Biochemist: The target is a hexosaminidase, possibly just one domain of it: MINTVPQIVPQPKSVNFMGRWFSFDGFSNMPCFLVRTFSIPKGSWTIEKVEKQGCGISIEEGKVKIWGNSNIAYATIIQLLMQKKDALPEIVIEESFRFSFRGYHLDIARGGVPTVSTFKDILNWLFLLKYNYFAIYLEDLFP

The starting binder is a nanobody, numbered sequentially along its chain: DVQLVESGGGLVQPGGSLRLSCAASESISSIDFLAWYRQGPGEQRELVAVINSRGIAVYADSVKGRFTISRDNAKNMVYLLMSNLRPEDTAVYYCNRFLWNPWGQGTQVTVSS

Computed backbone of the complex, before any changes:
């Protein structure tokens, strides 16, 4: 049986879940690209960047504080919303520094060139899974 | 609401292949993100592969090139085709909606000579 602590991938350095979830009606200030990409509702919650060592997020009622790499922090927020679309947990998450350079390689030589929409899907996955490097591999085919 | 049941695990030799199946109790066509995870002895559960509603997938580095996730919306099935298996692939494998709780029973894969 799995505990009720929210899932975050890759595994963070630490997760401190306070045991309760707040009703979530949407963000007033999430970047428009993310709102469109992940269908995030507009509402009264705010995101505030704060100065703190490392990378992480802290959630209290109506507010998410983020520090360090904003893309990592946004990915974590979206992962939480994918678990409960109308709620956010009272939680503090500290991300691991071992993912400061994390790459994904796409091999297209055998499967053909992806469509634009396929390419966007891959990039959305890479954002959600906290990759910060993307390489496309072309295999030399025979003479 | 949707229940996902894993099957197809077993004992296999290194270098072998195995296909895991995951049967859904309801239509999966409306489920955007489906995934396979695994948990090895004494380890935390880790993401193995994830696939969206359009069939686009991303893999953990440790399995990329050897494993293939797929979904068959018509049959309400999710699959994990595993090839060139290694002893470190030994784990209980779980199928679930990406980041969803609770977990099923999983299916044991043991890679041993």
């Amino acid at each position: 049986m799995i505990n009720t602590v929210p899932q975050i991938v890759p595994q963070p350095k630490s997760v401190n879940f306070m045991g309760r979830w707040f009703s979530f009606d949407g963000f007033s200030n999430m970047p428009c690209f993310l709102v469109r990409t992940f269908s995030i509702p507009k509402g009264s919650w705010t995101i505030e960047k704060v100065e703190k060592q490392g990378c992480g997020i802290s959630i209290e009622e109506g507010k998410v504080k983020i520090w360090g790499n904003s893309n990592i922090a946004y990915a974590t927020i979206i992962q939480l919303l994918m678990q409960k679309k109308d709620a956010l947990p009272e939680i503090v998450i500290e991300e691991s520094f071992r993912f400061s350079f994390r790459g994904y390689h796409l091999d297209i030589a055998r499967g053909g060139v992806p469509t634009v929409s396929t390419f966007k899907d891959i990039l959305n996955w890479l954002f959600l899974l906290k990759y910060n490097y993307f390489a496309i591999y072309l295999e030399d085919l025979f003479p | 609401d949707v229940q996902l049941v894993e099957s197809g695990g077993g004992l296999v030799q290194p270098g072998g292949s195995l296909r895991l199946s995951c049967a859904a109790s309801e239509s999966i066509s409306s489920i955007d993100f489906l995934a396979w995870y695994r948990q090895g002895p004494g380890e935390q559960r880790e993401l193995v592969a994830v696939i969206n509603s359009r069939g686009i997938a991303v893999y953990a580095d440790s399995v990329k090139g050897r494993f293939t996730i797929s979904r068959d919306n018509a049959k309400n099935m999710v699959y994990l085709l595993m090839s060139n298996l290694r002893p470190e692939d030994t784990a209980v494998y779980y199928c679930n909606r990406f980041l969803w709780n609770p977990w099923g029973q999983g299916t044991q894969v043991t890679v041993s000579s």

Where do they meet?

Structural biologist: On a largely helical surface, where the target's Met82, Trp125 and Leu129 form a hydrophobic patch. The binder's CDR2 lies along Trp125 and reaches Asp121, while CDR3 covers Val9, Met82 and the loop residue Gln7. However plausible, every structure and binding effect here is computed rather than measured.

Biochemist: Does A57T/W100Y make the nanobody a weaker binder?

Structural biologist: Yes, it is predicted to be weaker. In CDR3, Trp100 makes a backbone hydrogen bond to the target's Gln7, whereas tyrosine only grazes it. In CDR2, Thr57 loses alanine's faint contact with the target's Trp125, and nearby hydrogen bonds to Asp121 and Trp125 disappear. Either change could be responsible.

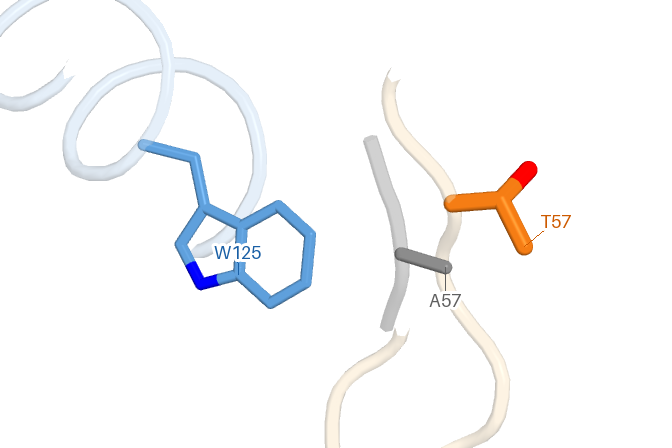
A57T near the target's Trp125, with the old side chain gray, the new one orange and target residues blue. These views use one predicted model apiece and draw its polar contacts as dashes; the text follows the consensus of the predictions, so the two can differ.

Biochemist: Would you keep the I56V mutant or drop it?

Structural biologist: Keep it; predicted binding improves, so it becomes the working design. Like isoleucine, this CDR2 valine rests against the target's Thr118, Asp121 and Ile122 and hydrogen-bonds through its backbone to Trp125. The smaller side chain evidently suffices, but the contacts don't explain the gain.

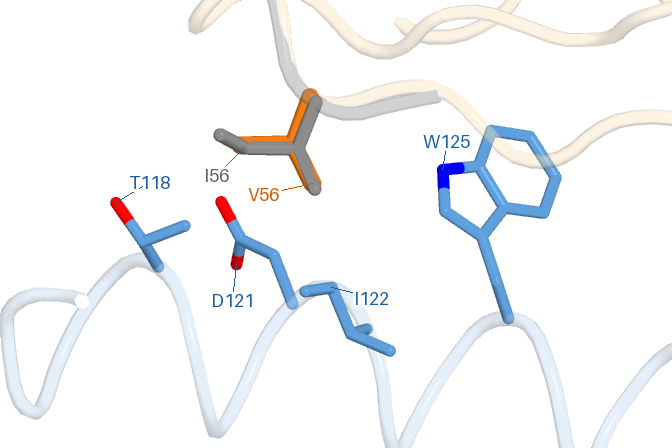
I56V beside the target's Thr118, Asp121, Ile122 and Trp125.

Biochemist: Should I prioritize V50I/N101E when choosing binders to make?

Structural biologist: No; predicted binding falls sharply, and the mutant has no reliable placement. In the working design, CDR2's Val50 sits against the target's Trp125 and CDR3's Asn101 against Thr4. Extra bulk at the first or new charge at the second could be the trouble.

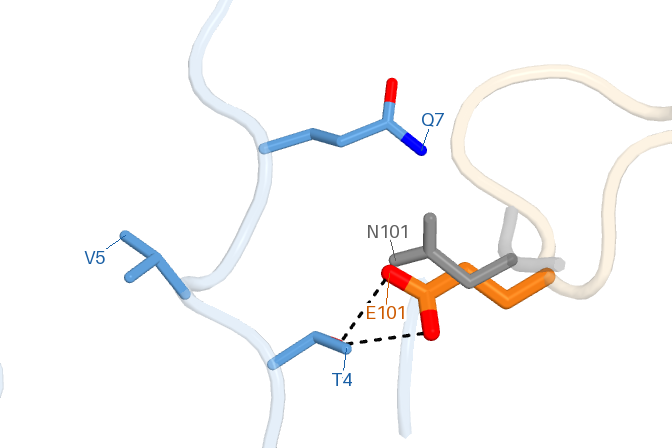
N101E near the target's Thr4, Val5 and Gln7.

Biochemist: After W100R, does it bind more or less avidly?

Structural biologist: More avidly, the predictions suggest, and Arg100 joins the working design. The backbone hydrogen bond to the target's Gln7 survives, so the indole seems dispensable. No new contact accounts for the improvement.

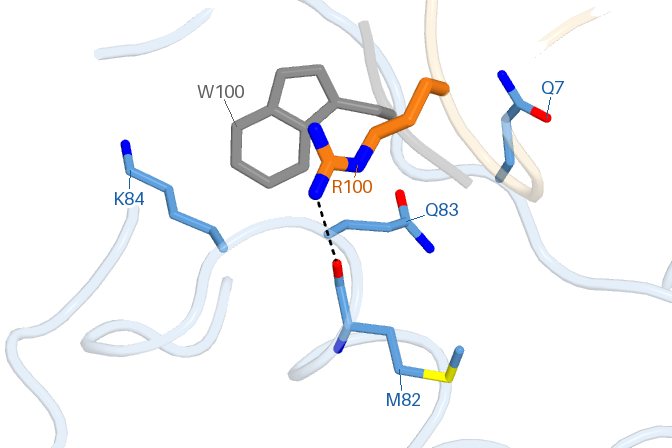
W100R with the target's Gln7, Met82, Gln83 and Lys84.

Biochemist: Does F98R weaken binding?

Structural biologist: Yes, greatly in the model, which finds no convincing complex. Phe98 in CDR3 nestles among the target's Val9, Met82, Trp125 and Leu129. Arginine would put a charge in that oily patch, probably paying to shed water with little in return.

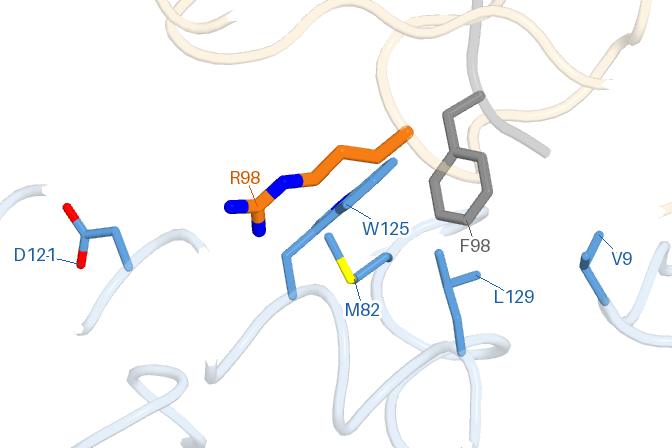
F98R among the target's Val9, Met82, Asp121, Trp125 and Leu129.

Biochemist: Keep or drop Y59R?

Structural biologist: Either way; predicted binding hardly shifts, so the working design keeps tyrosine. CDR2's Tyr59 touches and hydrogen-bonds to the target's Asp107. Arginine loses both contacts, forming no salt bridge, but retains the backbone bond to Tyr131. The binder's Asn101 also gives up a hydrogen bond to Gln7. These polar contacts apparently contribute little.

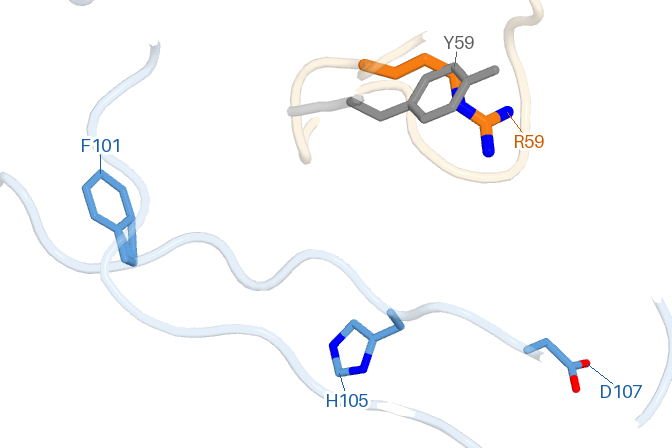
Y59R near the target's Phe101, His105 and Asp107.

Biochemist: Should I prioritize Y59M/R100L?

Structural biologist: Yes; predicted binding rises, and both changes enter the working design. Met59 leaves the target's Asp107 and only brushes Tyr131. Leu100 keeps the backbone bond to Gln7 and adds packing against Gln83. The binder's Leu99 gains its own backbone bond to Gln7, while Asn101 loses its bond there. A better-seated CDR3 is a plausible explanation, though neither change is tested alone.

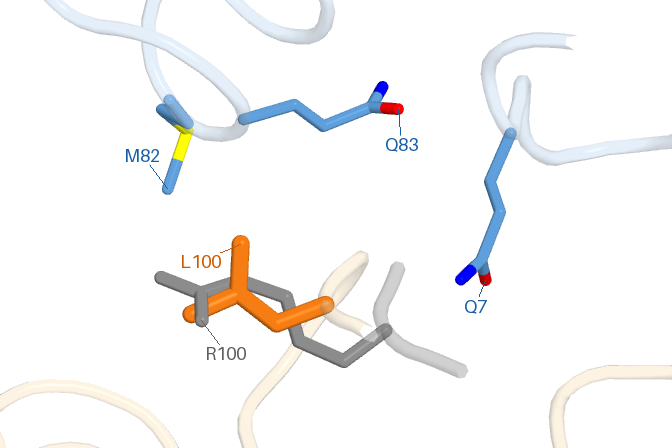
R100L beside the target's Gln7, Met82 and Gln83.

Biochemist: After F33Y, is binding more or less avid?

Structural biologist: Apparently neither; computed binding is about the same, and Phe33 stays. Either ring at this CDR1 position lies against the target's Met82 and Trp125. The added hydroxyl seems tolerated but finds no hydrogen-bond partner on the target.

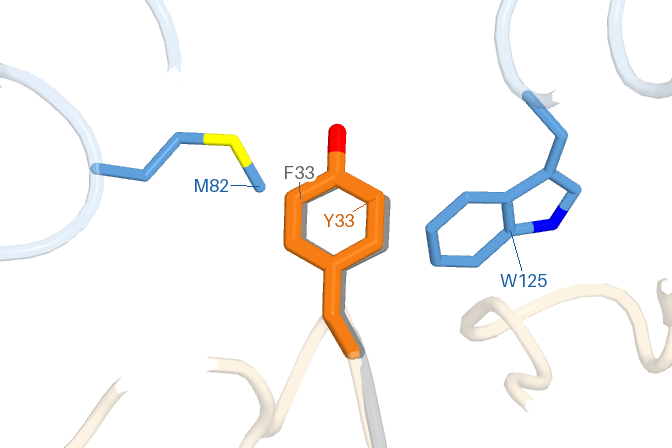
F33Y against the target's Met82 and Trp125.

Biochemist: Does N52S make it a weaker binder?

Structural biologist: Yes, far weaker by prediction, with no dependable binding geometry. Asn52 in CDR2 both hydrogen-bonds to the target's Asp121 and leans on Trp125. Serine is polar too, but is probably too short to do both jobs.

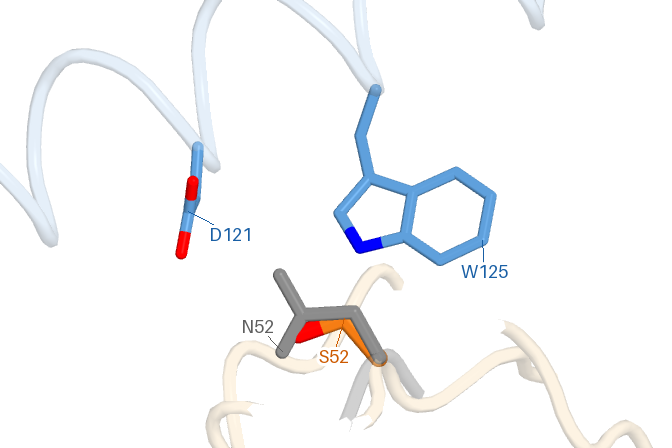
N52S laid onto the earlier design's pose, with the target's Asp121 and Trp125.

Biochemist: Would you keep F98M?

Structural biologist: Drop it; predicted binding suffers badly. In place of phenylalanine's broad contact with the hydrophobic patch, methionine just skims the target's Gln83 and Leu129. The binder's Leu99 and Leu100 also lose their backbone bonds to Gln7. Hydrophobicity alone seems insufficient; the flat, rigid ring may hold CDR3 in position.

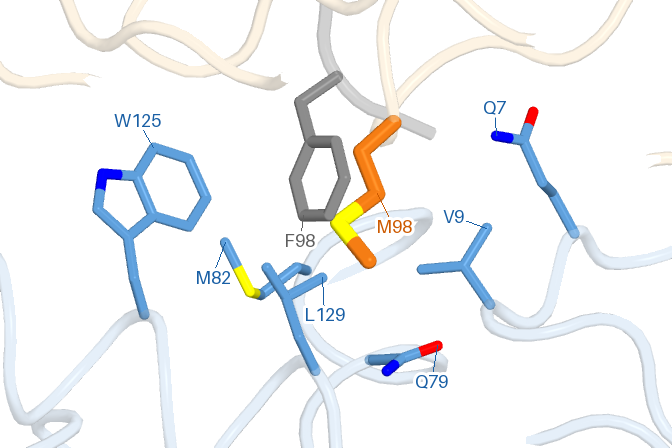
F98M with the target's Gln7, Val9, Gln79, Met82, Trp125 and Leu129.

Biochemist: Does I51G/L100I deserve priority?

Structural biologist: No; expected binding falls steeply. CDR2's residue 51 scarcely touches the target's Trp125 before or after, yet Asn52 loses its packing on that tryptophan and Val56 its backbone bond. Ile100 loses the bond to Gln7 and only grazes Met82 and Gln83. Glycine may loosen CDR2, or branching near the backbone may disturb CDR3; the pair leaves that open.

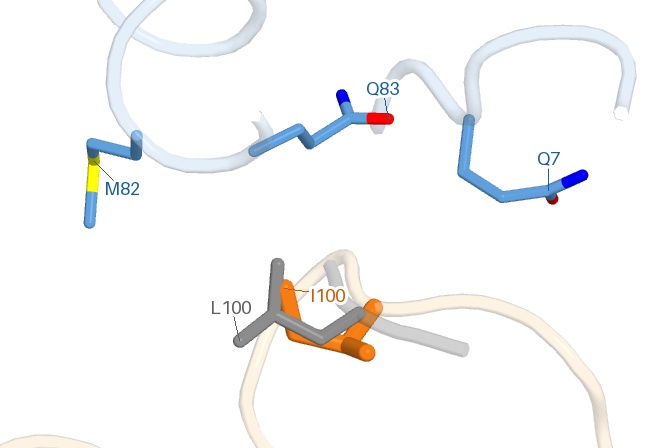
L100I near the target's Gln7, Met82 and Gln83.

Biochemist: More or less avid after I51V/V58S?

Structural biologist: Much less, it seems from the prediction, which yields no trustworthy pose. Ile51 has little direct contact, but Val58, also in CDR2, fits against the target's Tyr104, Trp125, Leu126 and Leu129. A small polar serine would suit those surroundings poorly, although Val51 may share the blame.

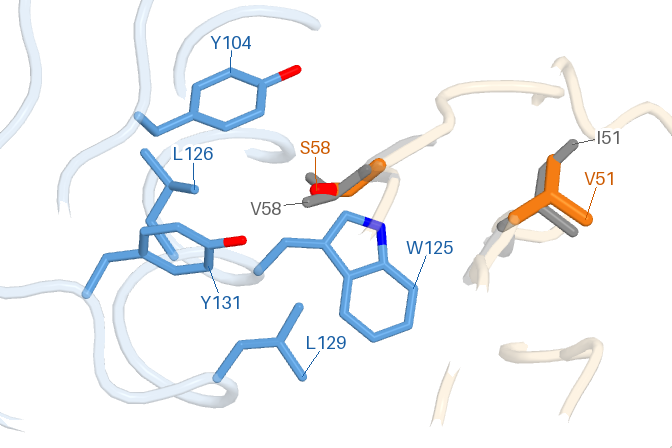
I51V/V58S laid onto the earlier design's pose, with the target's Tyr104, Trp125, Leu126, Leu129 and Tyr131.

Biochemist: Is the L99M mutant a weaker binder?

Structural biologist: Yes, it is modelled as much weaker. CDR3's Leu99 contacts the target's Gln7, Val9, Gln79, Met82 and Gln83. Methionine keeps most of that but loses Val9 and the backbone bond to Gln7, suggesting that leucine's branched shape matters.

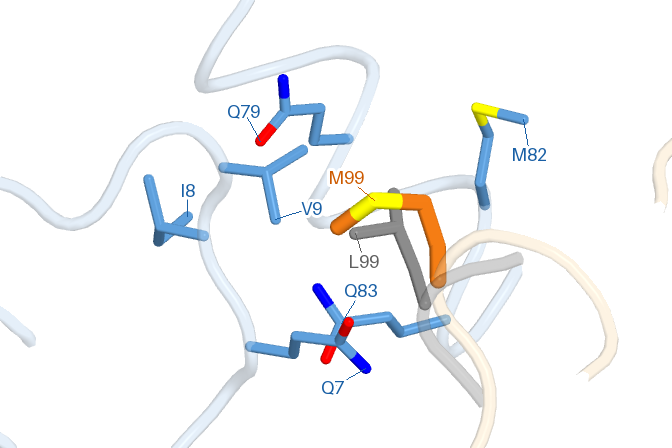
L99M among the target's Gln7, Ile8, Val9, Gln79, Met82 and Gln83.

Biochemist: Keep or drop L99W?

Structural biologist: Drop it; computed binding suffers severely. Tryptophan still reaches the target's Gln7, Val9 and Gln83, but loses Gln79, Met82 and the backbone bond. Next door, the binder's Phe98 trades Val9, Trp125 and Leu129 for Gln79. The bulky indole probably pushes that ring off the patch.

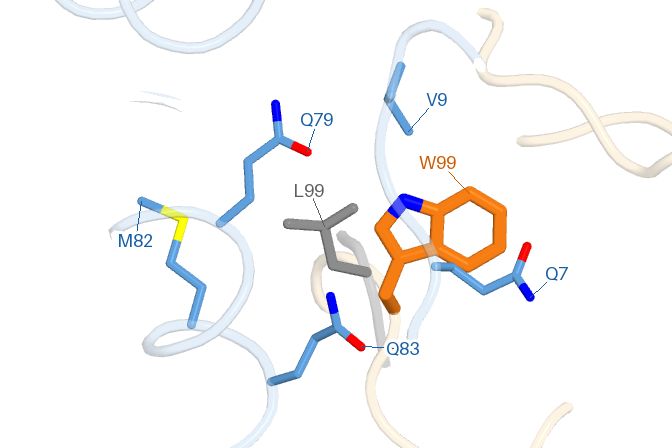
L99W with the target's Gln7, Val9, Gln79, Met82 and Gln83.

Biochemist: Should I prioritize V50F?

Structural biologist: No; predicted binding drops a long way. Phe50 adds the target's Ile122 to valine's contact with Trp125, but the whole nanobody shifts. Its Asn52 leaves Asp121 and Trp125, its Phe33 leaves Met82, and its Asp32 approaches the like-charged Asp121. New framework contacts with the target's Gln11 and Tyr104 don't compensate. There seems to be little spare room here, which also fits the mutant containing Ile50.

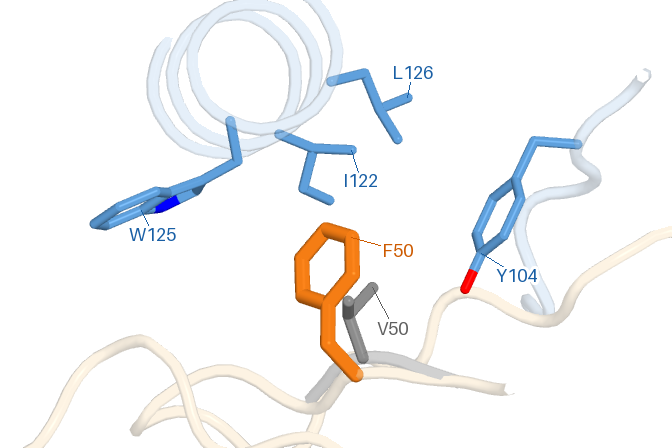
V50F with the old binder laid onto the new pose, near the target's Tyr104, Ile122, Trp125 and Leu126.

Biochemist: After F98K, does it bind more or less avidly?

Structural biologist: Far less avidly, by prediction, and no credible complex emerges. Lysine offers the target's Val9, Met82, Trp125 and Leu129 a flexible chain with a charged tip. Like arginine and methionine, it lacks the aromatic ring this patch appears to need.

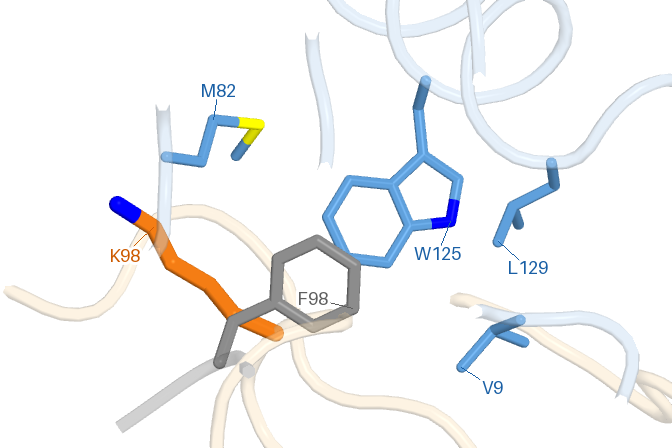
F98K among the target's Val9, Met82, Trp125 and Leu129.

Biochemist: Which design is best overall?

Structural biologist: The one carrying I56V/Y59M/W100L relative to the start. It is predicted to bind far better than the original, with a confidently modelled interface.

Its sequence is: DVQLVESGGGLVQPGGSLRLSCAASESISSIDFLAWYRQGPGEQRELVAVINSRGVAVMADSVKGRFTISRDNAKNMVYLLMSNLRPEDTAVYYCNRFLLNPWGQGTQVTVSS

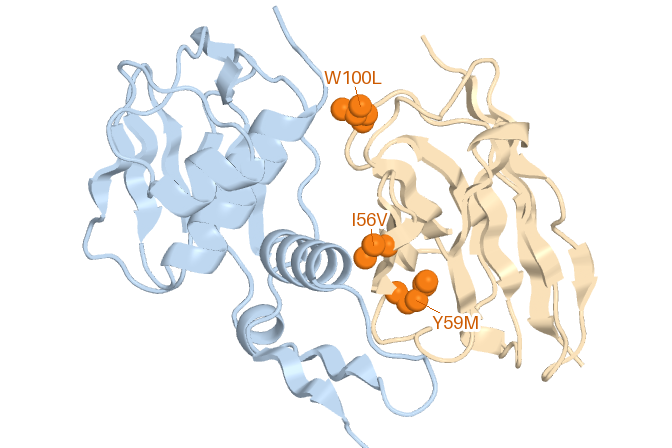
The whole final complex, with the target pale blue, the binder pale orange and side chains that differ from the start as orange spheres.

Biochemist: So what does this target want from a binder?

Structural biologist: The predictions favor closely fitted hydrophobic side chains around the target's Trp125, Met82, Leu129 and Val9. On the binder, that means phenylalanine at 98, leucine at 99, an aromatic ring at 33 and valine at 50, 56 and probably 58.

At the polar edges, they favor the binder's Asn52 bonding to the target's Asp121, alongside the untested salt bridge from Arg54, and the backbone of binder residues 99 and 100 bonding to Gln7. Positions 59 and 100 accept more variety, with methionine and leucine the best pair tried.

They disfavor charge or a flexible chain at 98, extra bulk at 50, reshaping 99 and shortening 52. Changes at 51 also warrant caution, though they appear only in pairs. Above all, avoid side chains that dislodge their neighbors from Trp125 or Gln7.